# A minibinder against a Fur family transcriptional regulator

The starting design was a 74-residue minibinder that laid one strand and one helix against the N-terminal region of a bacterial Fur family transcriptional regulator. All structures and binding changes here were computed from predicted interfaces, and none was measured.

Target sequence: MVKRQTIQYALVSETVKKMRKHASADEIYNAIAKDHPTIGRGTVYRNLQRLSELGEIRKREIPGGADRYDFLCTDHYHVVCTKCGQVFDVDMDYMKDLEKTIKNTHGFEFTSHDIIFKGICPDCNK

Starting binder sequence: SEYDKALATDLAYKAWAAVAAKMPDANAQGYIEEDDGRYFVELIFVYDDGGVERTLTLRYRFNPDKEKLEQLPN

Computed backbone of the complex, before any changes:
Amino acid sequence: MVKRQTIQYALVSETVKKMRKHASADEIYNAIAKDHPTIGRGTVYRNLQRLSELGEIRKREIPGGADRYDFLCTDHYHVVCTKCGQVFDVDMDYMKDLEKTIKNTHGFEFTSHDIIFKGICPDCNK
Amino acid sequence: SEYDKALATDLAYKAWAAVAAKMPDANAQGYIEEDDGRYFVELIFVYDDGGVERTLTLRYRFNPDKEKLEQLPN
Repeated sequence: MVKRQTIQYALVSETVKKMRKHASADEIYNAIAKDHPTIGRGTVYRNLQRLSELGEIRKREIPGGADRYDFLCTDHYHVVCTKCGQVFDVDMDYMKDLEKTIKNTHGFEFTSHDIIFKGICPDCNK
Repeated sequence: SEYDKALATDLAYKAWAAVAAKMPDANAQGYIEEDDGRYFVELIFVYDDGGVERTLTLRYRFNPDKEKLEQLPN
């Protein structure tokens, strides 16, 4: 099947993938603009929203900070630094069947879960 | 491959931007397509030529061995 995208959409998607971190929209824009100075900030932000709505990237809200974006390759967990607000991957196996440990579902069908750890990153803990 | 897609996308944007700079009054659109691991780029410029709307279409294939876009005949 032929897969067709605007160049701007593809560029934003590839940049999020390449960065391999939980970047803010501004960080993603700055990374793109380094090599592509004619790209508009609004174009980057609109495509981030579209990628998130289509489920190709994950948007995470950070209390008191800018939203973060990452390229979802596999399910994994995150830790938020409570001092700087940065988000890091947690090096642990994904608990695929965690929902099955719920003893009383109250009629819910649980379809997914997420875990966000809170901590202090190495840079802030110096 | 992920490398090929990333490179083709980068080259596609640079090609689009270079032509757009030469045609600043044109409405410029660019697309990248994937077909069976091959990448193609289509650039479409719509402009006014003395009151007549005209379209310039440029098409390319990404050559993974040479790591460059090669323009296709129309």

The binder's first strand paired with the target's, forming backbone hydrogen bonds from G30, I32 and E34 to target I7, Q5 and K3, respectively. Binder E33 and E42 formed salt bridges with target R4. On the binder's first helix, K5 paired with target E14, while Y13 nestled among target I7, L11, H36 and I39 and hydrogen-bonded to T38 and the I39 backbone.

Each variant carried binder mutations made on the baseline, the best design up to that point.

## The helix and the paired strand

E2Y/K5R/Y13I/E34K, applied to this binder, yielded a looser predicted binder. The short isoleucine reached target I7, A10 and L11 but lost the tyrosine's contacts with H36, T38 and I39. The pose shifted, binder W16 gained contacts, and R5 found no lasting partner. Losing the tyrosine was a plausible cause, though not an isolated one.

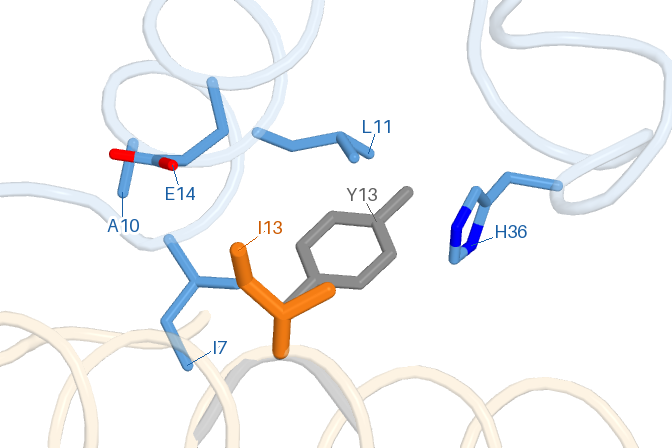
Y13I near target I7, L11 and H36, with the old binder laid onto the new pose; old side chains are gray, new ones orange and target residues blue. Each close-up shows one of several predicted models, with close polar atoms joined by dashes; the text counts only contacts that most of the models share.

With Y13L/G30M, affinity was expected to fall sharply. The complex could not be placed reliably, leaving no new contacts to read. Leucine lacks tyrosine's hydroxyl, and methionine adds bulk where glycine paired with target I7, so either could have been responsible.

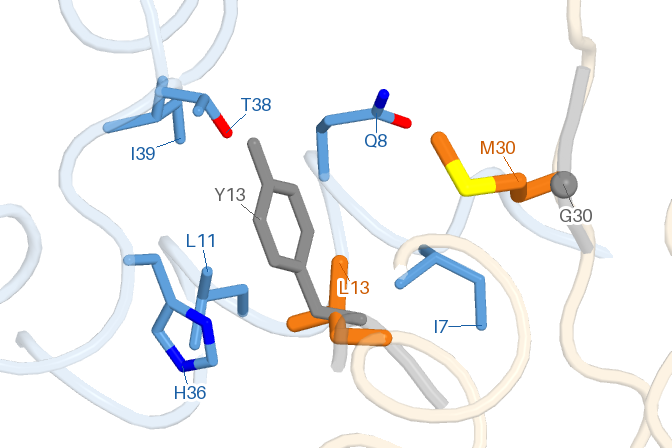
Y13L/G30M beside target I7, L11, H36 and T38.

According to the structural model, K5F/I32P greatly decreased binding, and no trustworthy pose emerged. Proline has no amide hydrogen and probably disrupted the pairing with target Q5, while phenylalanine could not replace the salt bridge to target E14.

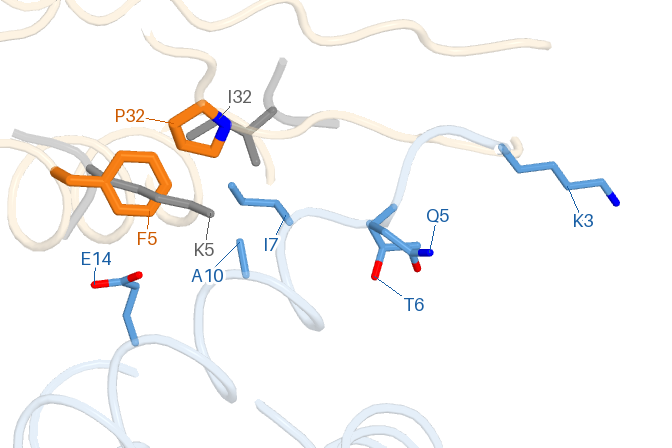
K5F/I32P near target Q5 and E14.

T9S/A17I gave a weaker predicted binder. Threonine had rested against target A10 and L11, but serine, a methyl group smaller, kept only A10. I17, like the alanine, merely grazed target T38. Despite small gains elsewhere, binder Y13 lost its bond to the target I39 backbone, suggesting a less snug helix.

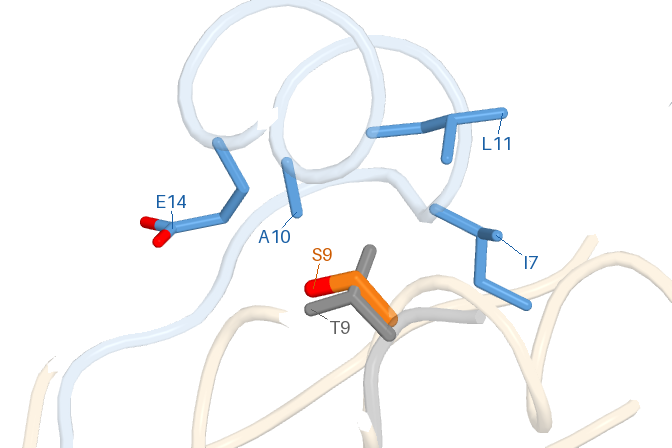
T9S beside target A10 and L11.

## The strand around target R4

With E2W/I32Q/E33W/E34Y, affinity was predicted to decrease. W33 lay against target V2 and R4 but gave up the salt bridge, and Y34 lost the backbone bond to target K3. Q32 stayed paired with target Q5, and W2 remained peripheral. The added aromatic surface apparently did not repay the lost polar bonds.

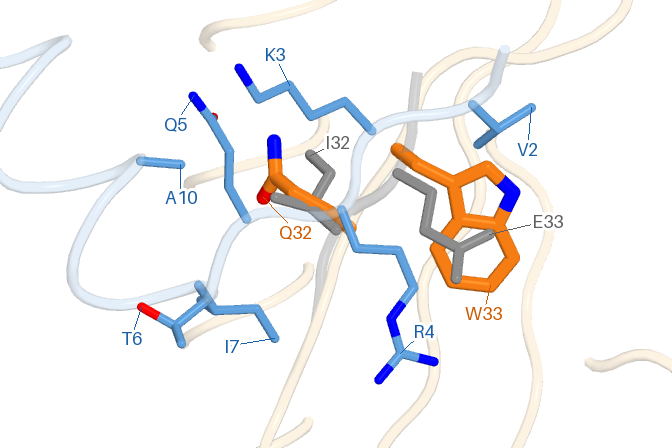
I32Q/E33W along target V2, R4 and Q5.

In the model, D10E/Y31H/E33R/I44A decreased binding. E10 traded a hydrogen bond to target H36 for a salt bridge with target K18, and H31 gained a hydrogen bond to target R4. However, R33 put positive charge beside that arginine, which lost its salt bridges to binder positions 33 and 42, a likely cost. A44 was out of steady contact.

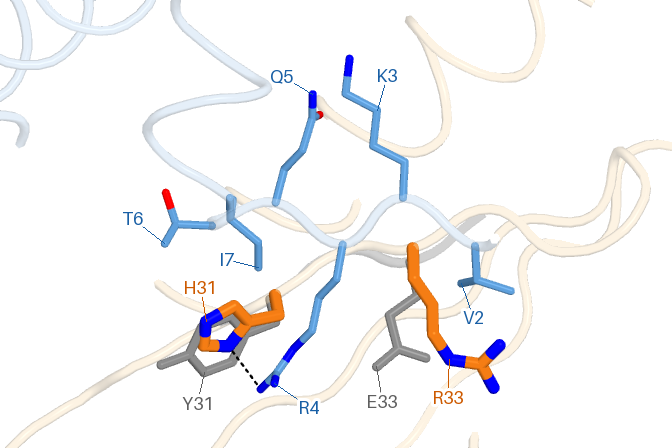
Y31H/E33R around target R4, Q5 and T6.

## The tyrosine site and the strand edge

E2D/Y13T/E33Q/I44E produced a looser binder in the prediction. D2 gained a salt bridge to target K17, and E44 took over the one to target R4 that Q33 gave up. But T13 retained only target L11 and H36, and binder E34 came unpaired from target K3. New charge pairs seemingly could not offset those losses.

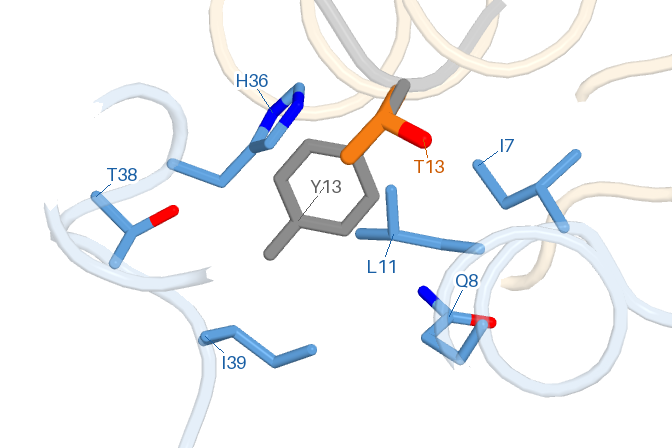
Y13T among target I7, L11, H36 and T38.

For Y13L/I32H, the expected affinity dropped steeply, with no dependable pose. Leucine again removed the tyrosine's ring and hydroxyl, while histidine put a polar ring where isoleucine had lain against target Q5. Their effects could not be separated.

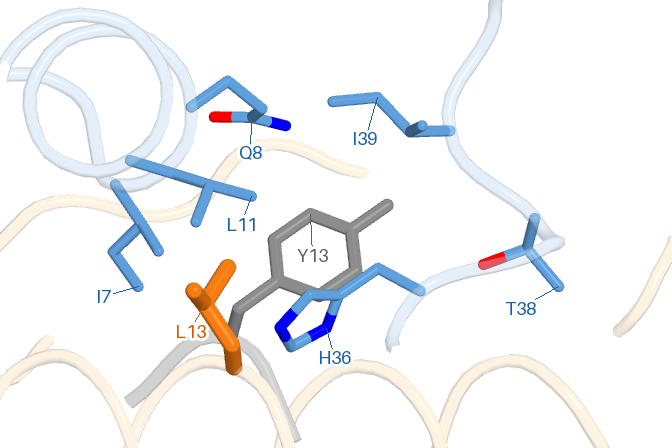
Y13L near target I7, L11, H36 and I39.

According to the model, E2Q/G30F/Y31D/E34Q greatly reduced binding and left the pose uncertain. Phenylalanine may have crowded the pairing with target I7, and aspartate removed the ring that had covered target R4 and T6.

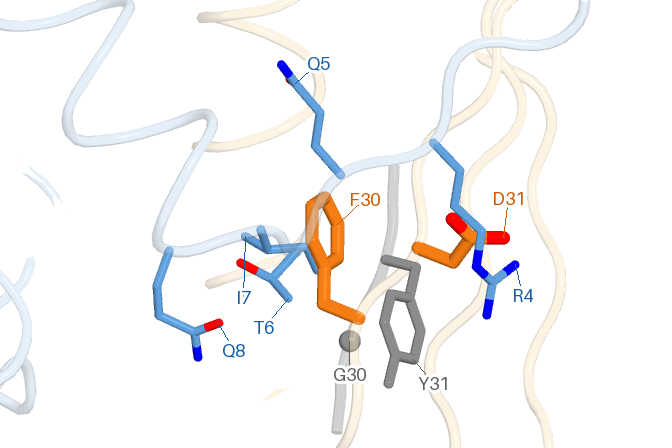
G30F/Y31D near target R4, T6 and I7, with the variant laid onto the earlier design's pose.

## The helix face

K14R/W16F yielded a tighter predicted binder and became the baseline. R14 leaned on target H36 as lysine had, and F16, like tryptophan, only brushed target I7 and Q8. Binder Y13 gained contact with target Q8, perhaps by settling more closely, but the contacts did little to explain the improvement.

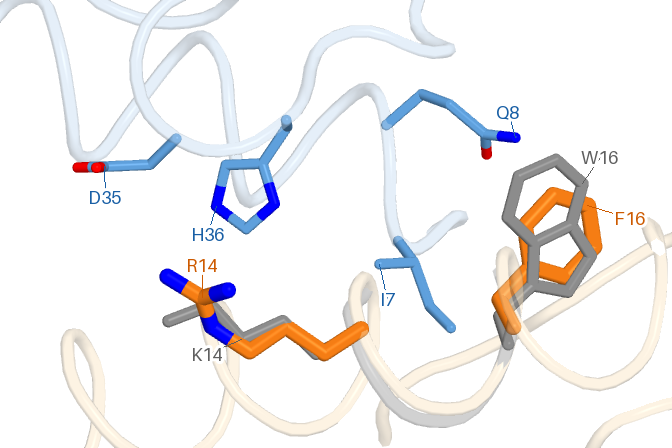
K14R/W16F near target I7, Q8 and H36.

With K5R/T9V/D10S/I32V, predicted affinity stayed about level, so the baseline stood. R5 kept the salt bridge to target E14 and added a hydrogen bond to target Q5, V9 extended to E14, and S10 preserved the bond to target H36. V32 moved its side-chain contact from target Q5 to I7, while binder Y13 lost target Q8. These conservative changes seemed tolerated together.

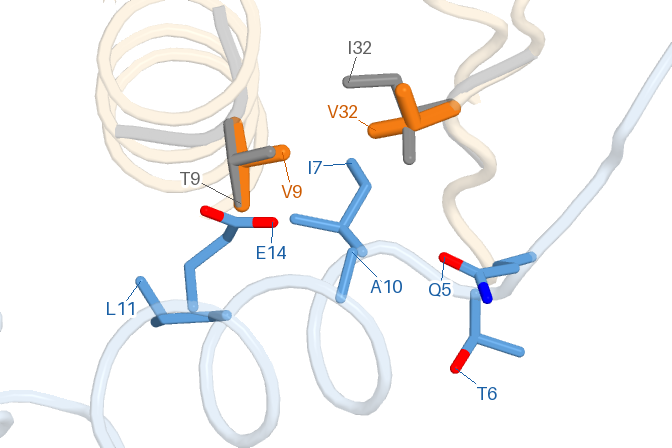
T9V/I32V near target Q5, I7, L11 and E14.

In the structural model, T9I/R59N left binding essentially unchanged and was not kept. I9 added target E14 to the threonine's contacts, and position 59 had no steady partner before or after. Binder E33 lost its salt bridge to target R4, possibly cancelling a gain.

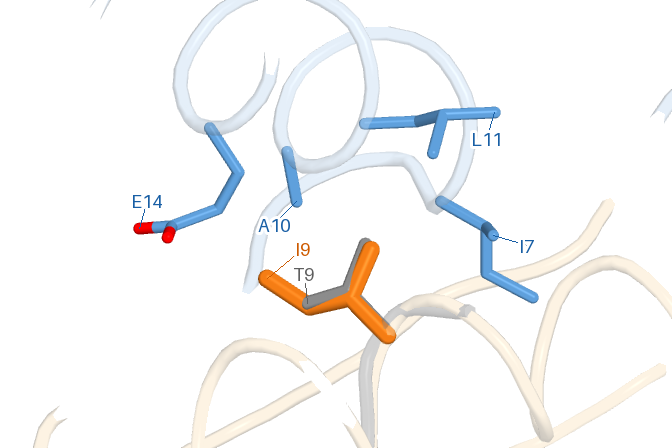
T9I against target A10, L11 and E14.

## Both ends of the paired strand

D10E/R14Q/E33F/E34M gave a much looser predicted binder. E10 kept the bond to target H36 and added a salt bridge to target K18, but Q14 drew back from H36. F33 lost the salt bridge to target R4, and M34 the backbone bond to target K3. Helix and strand thus loosened together, which may explain the size of the drop.

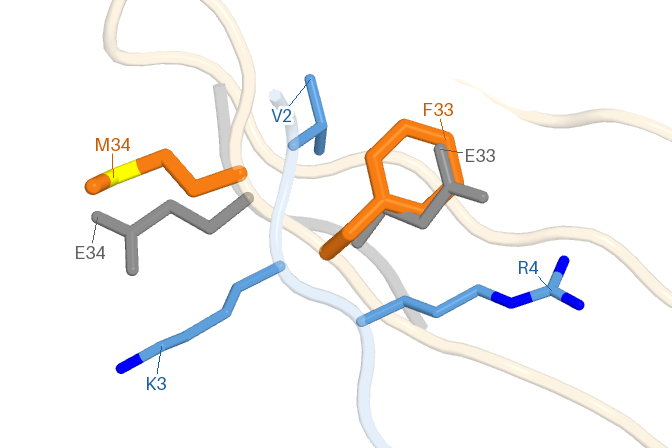
E33F/E34M beside target V2, K3 and R4.

With Y13Q/G30M, affinity was expected to decrease greatly, and no reliable pose was found. Glutamine can hydrogen-bond but lacks the ring that spanned target I7, L11 and H36, and methionine again added bulk at the strand pairing.

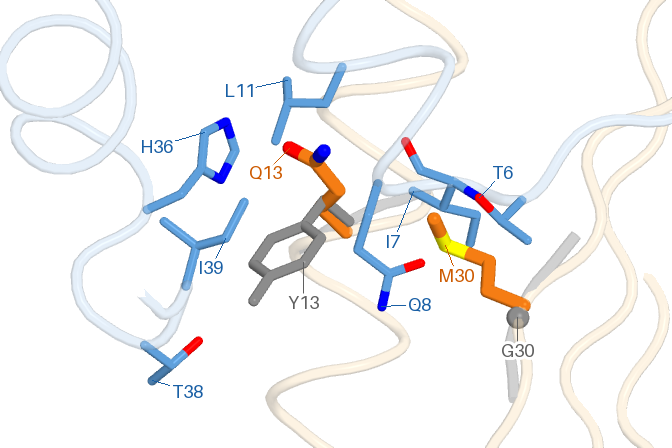
Y13Q/G30M near target I7, H36 and T38, with the variant laid onto the earlier design's pose.

According to the model, R14K/G30F severely decreased binding, again without a credible pose. Lysine at 14 had been compatible with the starting pose, so suspicion fell mainly on G30F. There was probably no room for a large side chain so close to target I7.

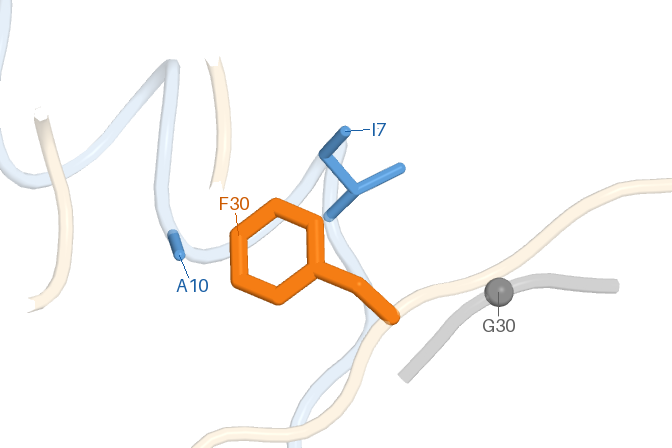
G30F beside target I7 and A10.

## The helix against target E14 and H36

K5R/A6P/T9I/Y31F yielded a tighter predicted binder and replaced the baseline. R5 held target E14 and hydrogen-bonded to target Q5, despite the like charge of nearby target K3. I9 covered target A10, L11 and E14, and binder I32 shifted toward target I7. P6 remained marginal, and F31 kept the tyrosine's contacts with target R4 and T6. K5R and T9I had each appeared in variants with no predicted gain, so the credit belonged to the combination.

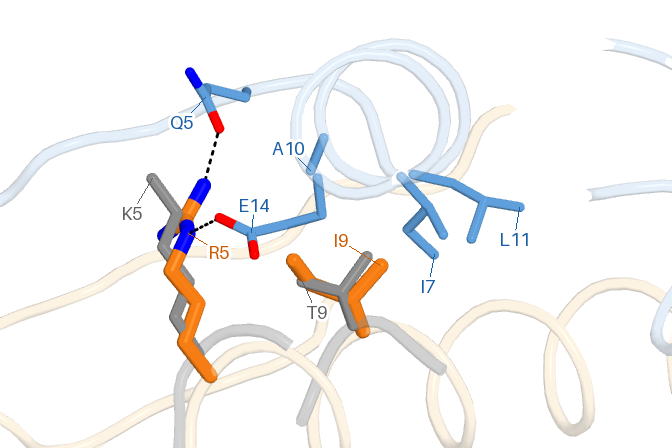
K5R/T9I near target Q5, A10, L11 and E14.

With R5Y/Y13F/E34I/L43F, predicted affinity decreased, and the baseline stood. F13 kept the ring contacts but lost the hydrogen bonds to target T38 and I39. Y5 still bonded to target Q5 but lost the salt bridge to target E14. I34 stayed paired with target K3, and F43 had no lasting contact. The missing hydroxyl and charge probably outweighed small gains elsewhere on the helix.

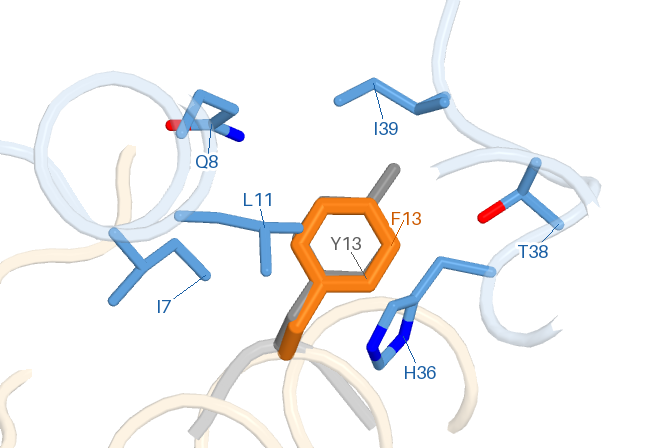
Y13F among target I7, L11, H36, T38 and I39.

## What the target wants from a binder

The best design combined K14R/W16F with K5R/A6P/T9I/Y31F. It had a confidently modelled interface and was predicted to bind far better than the start.

Final binder sequence: SEYDRPLAIDLAYRAFAAVAAKMPDANAQGFIEEDDGRYFVELIFVYDDGGVERTLTLRYRFNPDKEKLEQLPN

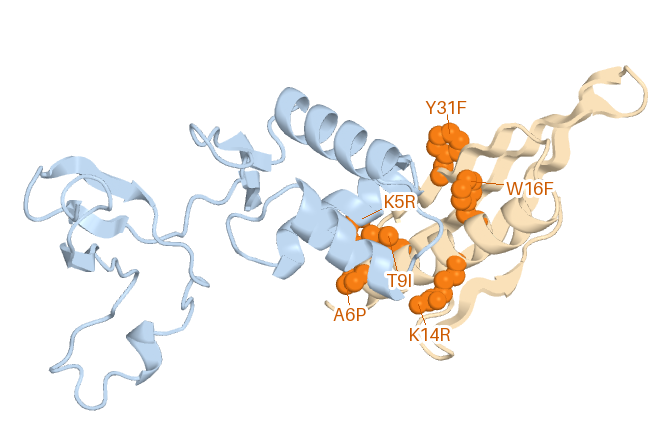
The whole final complex, with the target pale blue, the binder pale orange and side chains that differ from the start as orange spheres.

Since mutations always came in groups, preferences at single positions remain inferences. On the binder's helix, the predictions favor tyrosine at 13, with its ring among target I7, L11 and H36 and its hydroxyl available to T38 and the I39 backbone. They also favor a positive residue at 5 for target E14, a branched side chain such as isoleucine at 9 over target A10 and L11, and a hydrogen-bonding residue at 10 and arginine at 14 beside target H36.

On the binder's strand, they favor unbroken backbone pairing with target K3, Q5 and I7, with glycine at 30, an aromatic ring at 31 and isoleucine or valine at 32. Glutamates at 33 and 42 suit target R4. They argue against bulk at 30, proline in the paired strand, and any trade of Y13 or the E33 charge for contacts at the periphery.